Interviewer: The target is diphosphoinositol polyphosphate phosphohydrolase 1-like, from Centruroides.

Target sequence: MVDYSRTFFDDGFRRRAACVCVRNEEEKEVLLVSSRKNENWWIIPGGGINLNEEPAVAATREVKEEAGVIGKLDRFLGIFENTKSCYRTFVYVLIVTEELSEWEDLKRIGRKRKWFHIKEAMEIIYKSHEKDYLKQLINSQNKL

Starting minibinder: NEKRRAAEKELEEFYESELRKYAKKYLEMLANPDASPRERKRALRGFLNTLELFAKFLKKVKKREEEEKKEEQ

Predicted starting complex, target first:
């Protein structure tokens, strides 16, 4: 049976989408979620892109499922490759407009969410390659 | 080799498409007479960011095309 909940590039890299979720238009705070592997590890919410699903749609769906937030997709940050784990992540900026009190990953696995100032997030993010998402966020802020 | 090249082409097509989509979004906001000053400032910032990404994208494509020509020789 083909698993349509995971999609891949022809070279076998998995397609993933994620959002750098910011609290408001000042973009000084970002939302991180706890890792399923260890609740003390903080990561960027994101996951697999489904068959026939646009990356922006997947990014929005994943942050709602994992972090319980809804917002406005503001911009595209790029496509980031994790060569070690063989995936590529389409990353967007989402300006959060609503924080749900109940969401899928809270109910399913007790996943936590927390706002961090960008400087702190840069230090605490567990997956080092996700720091590149924050670097690009900061770079994209400096255009005025 | 052939699979990796196919993946690279898919990435480049998506990257270009996404960048053009967001550039259009920001230009439309900048041209909108009802947009607030705050919305215009964010749209300008978004547009400049998109141009920077586009410039980086074009450099990558040019490098890849040059490498492909060397491999064919």
């Amino acid at each position: 049976m083909v698993d349509y909940s995971r999609t891949f590039f022809d070279d076998g890299f998995r397609r993933r989408a994620a959002c750098v979720c910011v609290r408001n238009e000042e973009e000084k705070e970002v939302l991180l979620v706890s890792s399923r592997k260890n609740e003390n590890w903080w990561i960027i919410p994101g996951g697999g892109i489904n068959l026939n699903e646009e990356p922006a749609v997947a990014a929005t769906r994943e942050v709602k499922e994992e972090a319980g937030v809804i917002g406005k997709l503001d911009r595209f940050l790029g496509i980031f490759e994790n060569t070690k784990s063989c995936y590529r992540t389409f990353v967007y900026v989402l300006i959060v407009t609503e924080e749900l009190s109940e969401w899928e990953d809270l109910k399913r696995i007790g996943r936590k969410r927390k706002w961090f100032h960008i400087k702190e997030a840069m230090e605490i993010i567990y997956k080092s390659h996700e720091k590149d998402y924050l670097k690009q966020l900061i770079n994209s802020q400096n255009k005025l | 080799n052939e699979k990796r090249r196919a993946a690279e082409k898919e990435l480049e097509e998506f990257y270009e498409s996404e960048l053009r989509k967001y550039a259009k979004k920001y230009l439309e906001m900048l041209a909108n007479p009802d947009a607030s000053p705050r919305e215009r400032k964010r749209a300008l910032r978004g547009f400049l960011n998109t141009l920077e990404l586009f410039a980086k994208f074009l450099k990558k494509v040019k490098k890849r095309e040059e490498e492909e020509k060397k491999e064919e020789q």

Designer: All structures and changes in binding here are computational predictions, not measurements.

Interviewer: What does Asn49Gln + Glu52Ala do to the binder?

Designer: The pair is predicted to be neutral, so the start remains the incumbent. On the binder's second helix, Gln49 meets target Ser140 as asparagine did. Ala52 gives up a hydrogen bond to target Asn139 and a salt bridge to Lys143, which suggests those links are dispensable, unless the glutamine compensates.

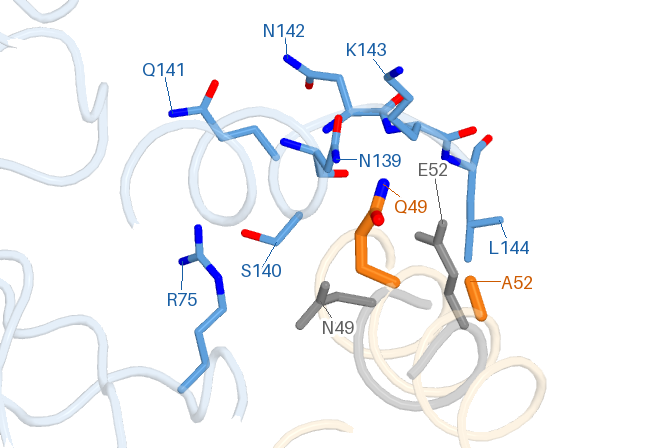
Asn49Gln + Glu52Ala near target Asn139, Ser140 and Lys143, with old side chains gray, new ones orange and target residues blue. Dashes in these pictures mark polar contacts in a single prediction; the text counts only contacts that most of the models share.

Interviewer: And Leu11Ala + Tyr15Glu, on the first helix?

Designer: It ranks about level and is not kept. Leu11 rests against target Phe9, Ile79 and Arg88, and Tyr15 against Phe76, Gly78 and Ile79. Their replacements only graze this patch, yet the lost packing carries no evident net cost.

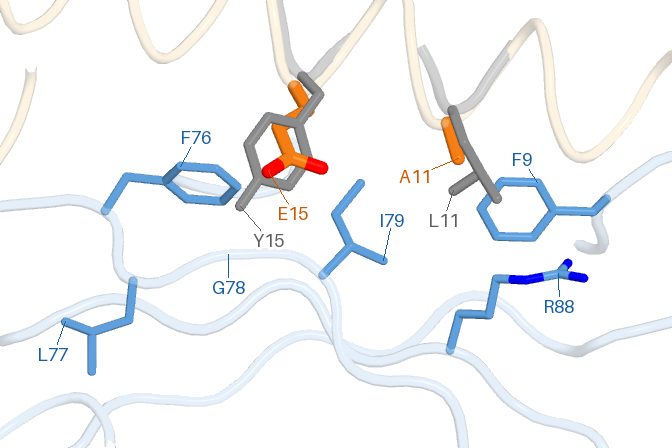
Leu11Ala + Tyr15Glu beside target Phe9, Phe76, Ile79 and Arg88.

Interviewer: How does Ala7Gly fare?

Designer: It ranks higher and becomes the incumbent. Alanine on the first helix touches target Phe9 and Asp11, while glycine just brushes Asp11. Binder Glu10 gains a hydrogen bond to the backbone of target Asp10, though other packing is lost. Glycine usually destabilizes helices, but removing the methyl may let this one settle differently against the target's loop.

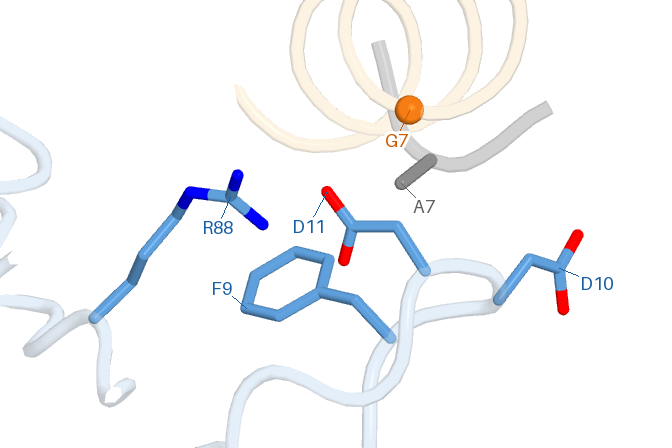
Ala7Gly next to target Phe9, Asp10 and Asp11.

Interviewer: What about Leu11Phe + Lys41Asp?

Designer: That is a large predicted loss. Phe11 has the same target neighbors as leucine, while Asp41 on the second helix loses contact with target Leu144. Binder Arg45 also loses its salt bridge to target Glu27. The ring may crowd its site, or the added negative charge may be unwelcome; the pair cannot tell us which.

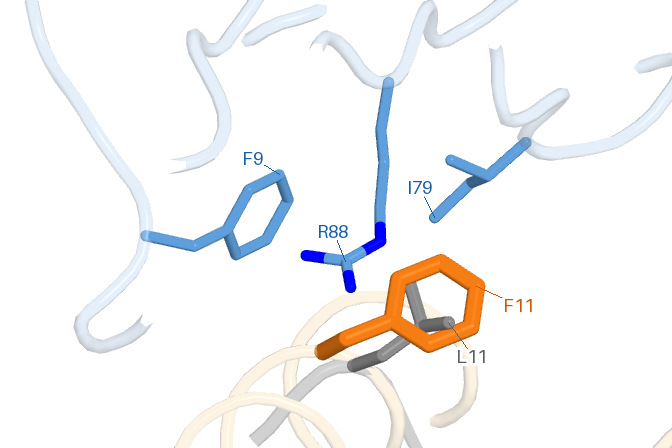
Leu11Phe, one of the two replacements, among target Phe9, Ile79 and Arg88.

Interviewer: And Tyr15Glu alone?

Designer: The ranking hardly moves, and the incumbent stays. Glutamate still reaches target Ile79 but leaves Phe76 and Gly78, so the tyrosine ring seems to contribute little.

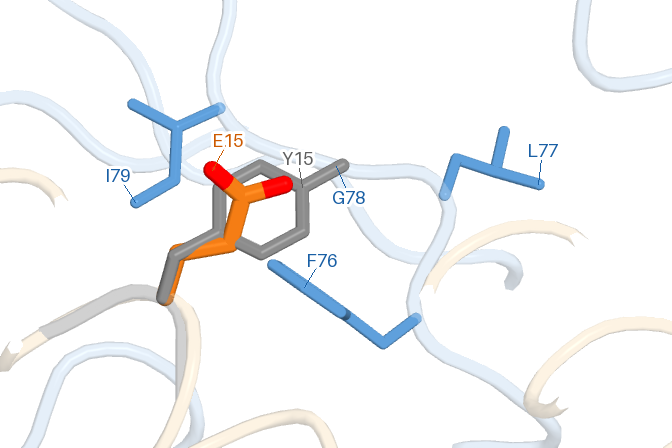
Tyr15Glu beside target Phe76, Gly78 and Ile79.

Interviewer: What happens with Leu44Met + Arg45Asp?

Designer: The design ranks worse. On the second helix, Met44 no longer touches target Leu144. Asp45 still does, but lacks arginine's salt bridge to target Glu27. An acid near that glutamate is a plausible problem, although neither replacement is isolated.

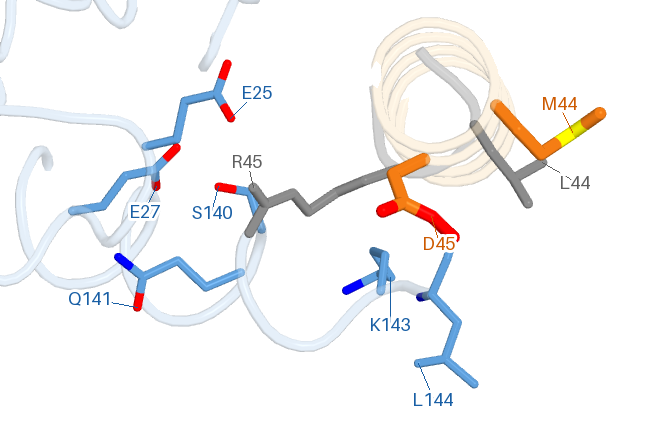
Leu44Met + Arg45Asp near target Glu27, Lys143 and Leu144.

Interviewer: Where does Tyr22Asn land?

Designer: Lower than the incumbent. From the first helix, tyrosine lies against target Arg75, Phe76 and Tyr92, and asparagine retains only Phe76. A small polar group probably cannot cover a surface this broad.

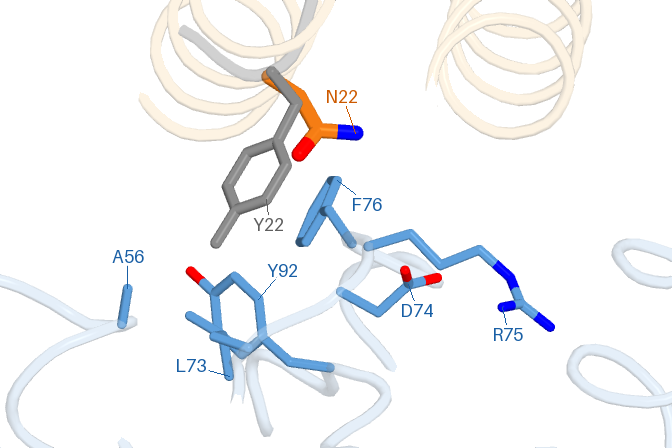
Tyr22Asn facing target Arg75, Phe76 and Tyr92.

Interviewer: And Arg42His?

Designer: It is predicted to be deleterious. Arg42, on the second helix, forms salt bridges with target Glu27 and Asp74 and touches Glu25 and Ile95. Histidine contacts only Asp74, through a hydrogen bond. Shorter and mostly uncharged, it seems unable to span the acidic cluster.

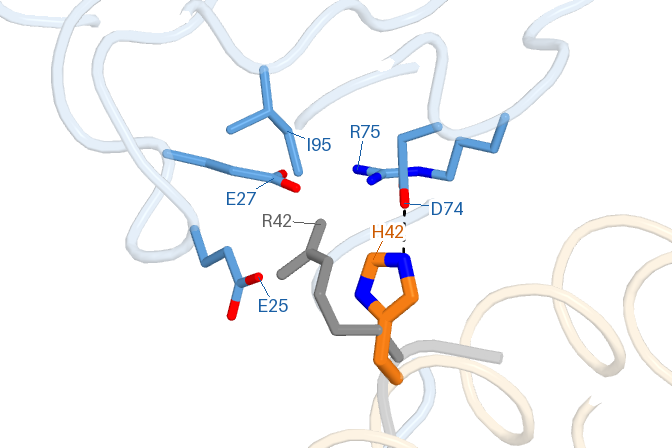
Arg42His with target Glu25, Glu27, Asp74 and Ile95.

Interviewer: What does Lys3His bring?

Designer: No clear change in rank, so it is not adopted. Near the start of the first helix, both side chains touch target Asp11. Histidine adds a hydrogen bond to the backbone of target Asp10, without apparent benefit.

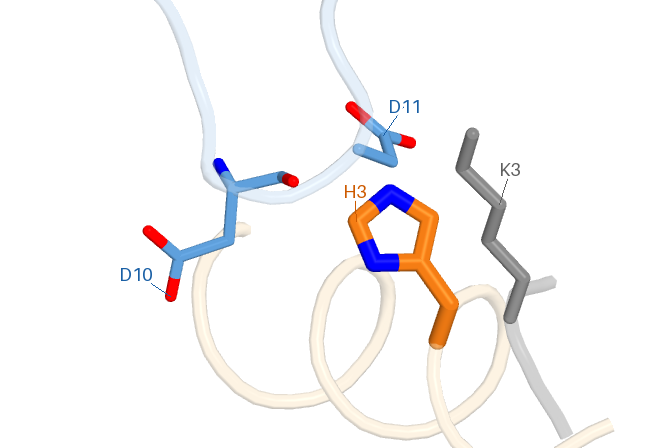
Lys3His beside target Asp10 and Asp11.

Interviewer: How about Arg38Trp + Glu39Leu?

Designer: Together they rank far lower. On the second helix, Trp38 touches and hydrogen-bonds to target Glu25, but arginine's salt bridge to it is gone. Position 39 has no stable contact either way. Losing the charge pair may matter, as may exposing two hydrophobic groups, and the blame cannot be divided.

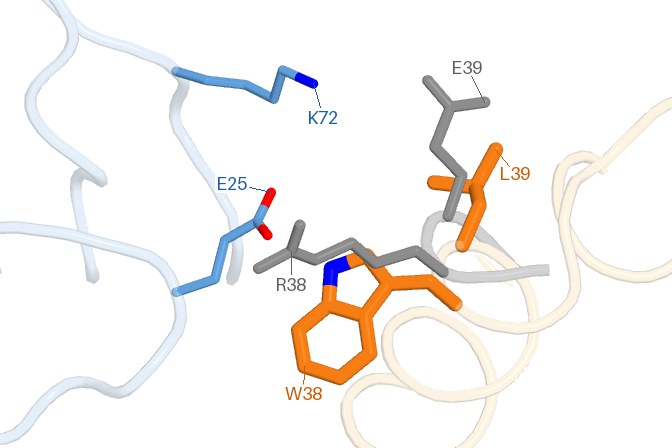
Arg38Trp + Glu39Leu near target Glu25 and Lys72.

Interviewer: What comes of Arg42Tyr?

Designer: A predicted loss. Tyrosine holds none of arginine's contacts, including the salt bridges to target Glu27 and Asp74, and binder Arg38 stops packing against target Glu25. Taken with histidine, this suggests the site wants a long, positive side chain.

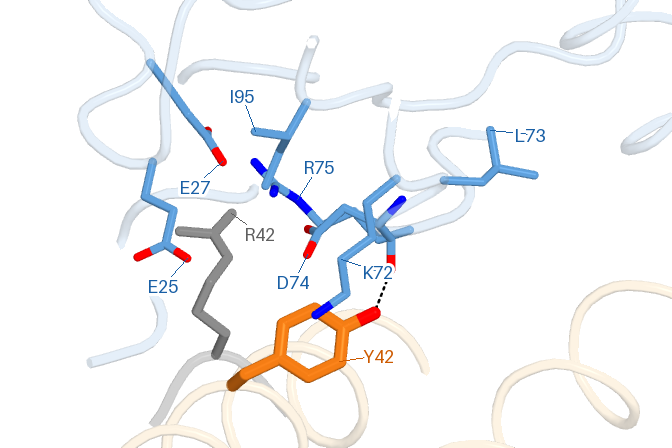
Arg42Tyr near target Glu25, Glu27 and Asp74.

Interviewer: And Tyr26Arg?

Designer: It ranks worse. Tyr26, on the first helix, hydrogen-bonds to the backbone of target Asp74 and leans on Arg75. Arginine finds no lasting partner, and binder Lys25 also loses its bond to that backbone. The ring may help seat this end of the helix, where a positive charge could be repelled by target Arg75.

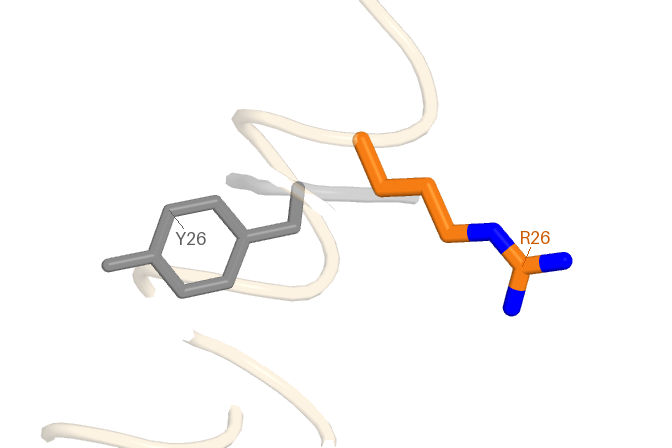
Tyr26Arg, with the old binder overlaid on the new pose and no target residue near enough to draw.

Interviewer: What is the prediction for Lys21Tyr?

Designer: Deleterious. Lysine on the first helix makes a salt bridge with target Glu54, whereas tyrosine makes no consistent contact. The lost charge pair is the likely reason.

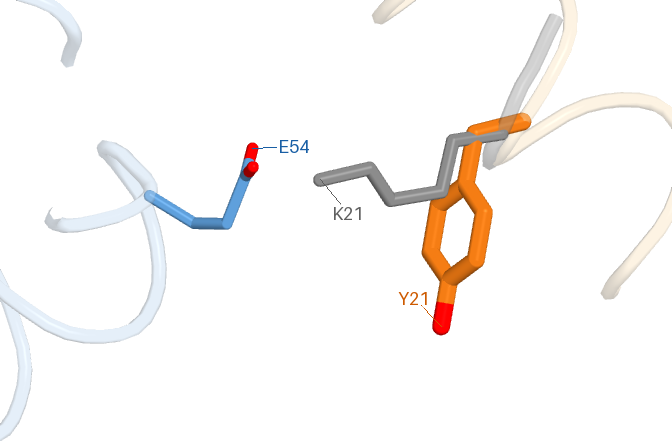
Lys21Tyr with target Glu54.

Interviewer: And Lys56Arg?

Designer: That is predicted to be neutral, and lysine stays. It only skims target Asn139 from the second helix, while arginine hydrogen-bonds to target Gln136. Such a bond may merely replace one with water.

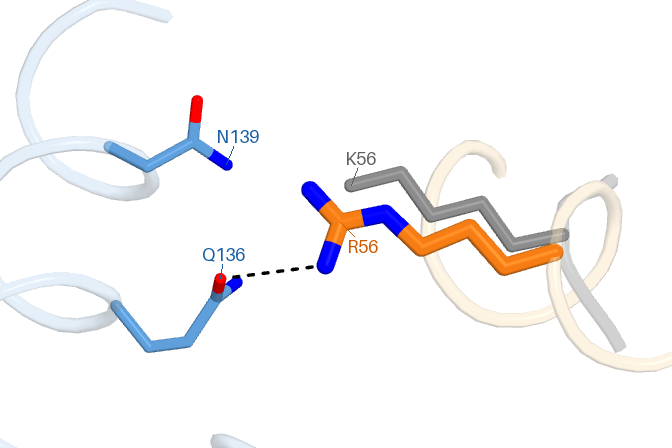
Lys56Arg near target Gln136 and Asn139.

Interviewer: How does Tyr22Phe do?

Designer: It is predicted to be beneficial and joins Ala7Gly in the incumbent. Phenylalanine keeps the contacts with target Arg75, Phe76 and Tyr92 and adds Leu73. Given the asparagine result, the ring appears to be what counts, and dropping the hydroxyl may let it fit more snugly.

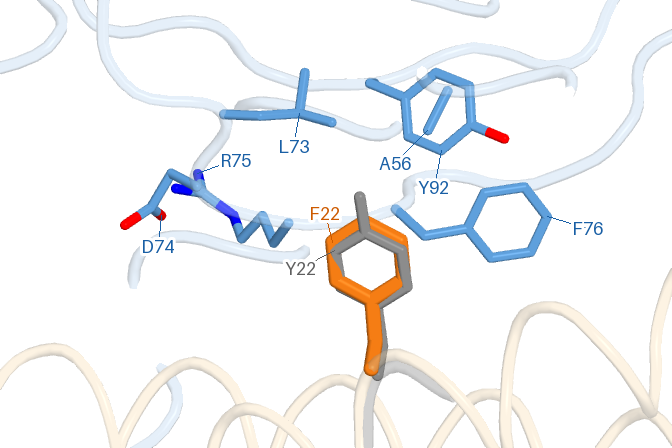
Tyr22Phe against target Leu73, Arg75, Phe76 and Tyr92.

Interviewer: What does Leu11Ala + Tyr15Glu do on this incumbent?

Designer: Here it ranks higher and is carried forward. Ala11 touches target Phe9 and Arg88 but leaves Ile79, and Glu15 retains only Ile79. Binder Arg4 gains packing against target Asp11 and Phe13 and a salt bridge to Glu81. Less bulk may let the helix's start lie closer. The same pair was neutral before Gly7 and Phe22 were present, so its value seems to depend on context.

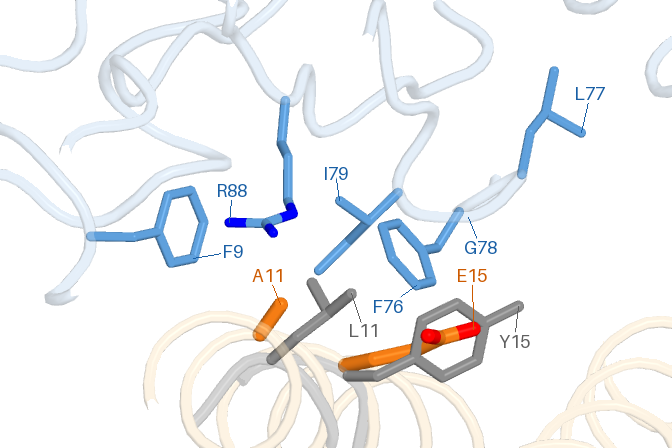
Leu11Ala + Tyr15Glu beside target Phe9, Phe76, Ile79 and Arg88.

Interviewer: Which design is best overall?

Designer: The one carrying Ala7Gly + Leu11Ala + Tyr15Glu + Tyr22Phe. It ranks far above the start, with a confidently predicted interface.

Its sequence is: NEKRRAGEKEAEEFEESELRKFAKKYLEMLANPDASPRERKRALRGFLNTLELFAKFLKKVKKREEEEKKEEQ

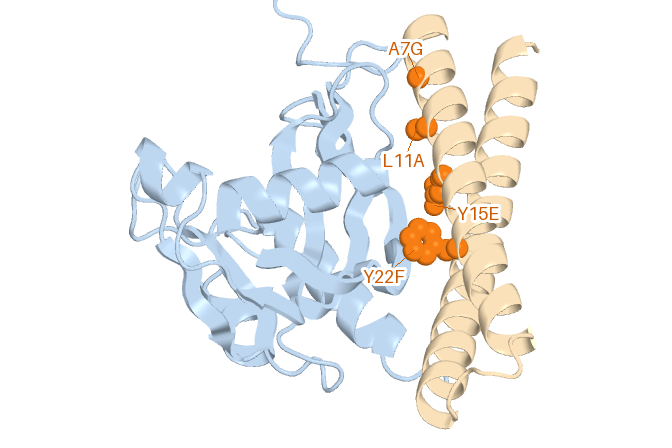
The final complex, with the target pale blue, the binder pale orange and side chains that differ from the start as orange spheres.

Interviewer: So what does this target want from a binder?

Designer: The predictions favor aromatic rings against the target's strand from Leu73 to Phe76: phenylalanine at binder position 22, and tyrosine at 26, where it also bonds to the backbone. Binder Phe14, Glu18 and Leu19 extend the interface across target Phe9, Phe76, Phe90 and Tyr92, though no trial varies them.

They also favor long, positive side chains facing the target's acids: binder Lys21 for Glu54, and Arg42 for Glu27 and Asp74. Binder Arg38 and Arg45 look worth keeping too, on the weaker evidence of paired replacements. Near target Phe9, small residues are preferred, with glycine at binder position 7 and, in this background, alanine at 11 together with glutamate at 15.

Avoid trading those positive charges for rings or acids, shrinking position 22 to a small polar group, or putting arginine at 26, and be wary of bulk at 11. Extra hydrogen bonds from binder positions 3 and 56 bring no predicted gain.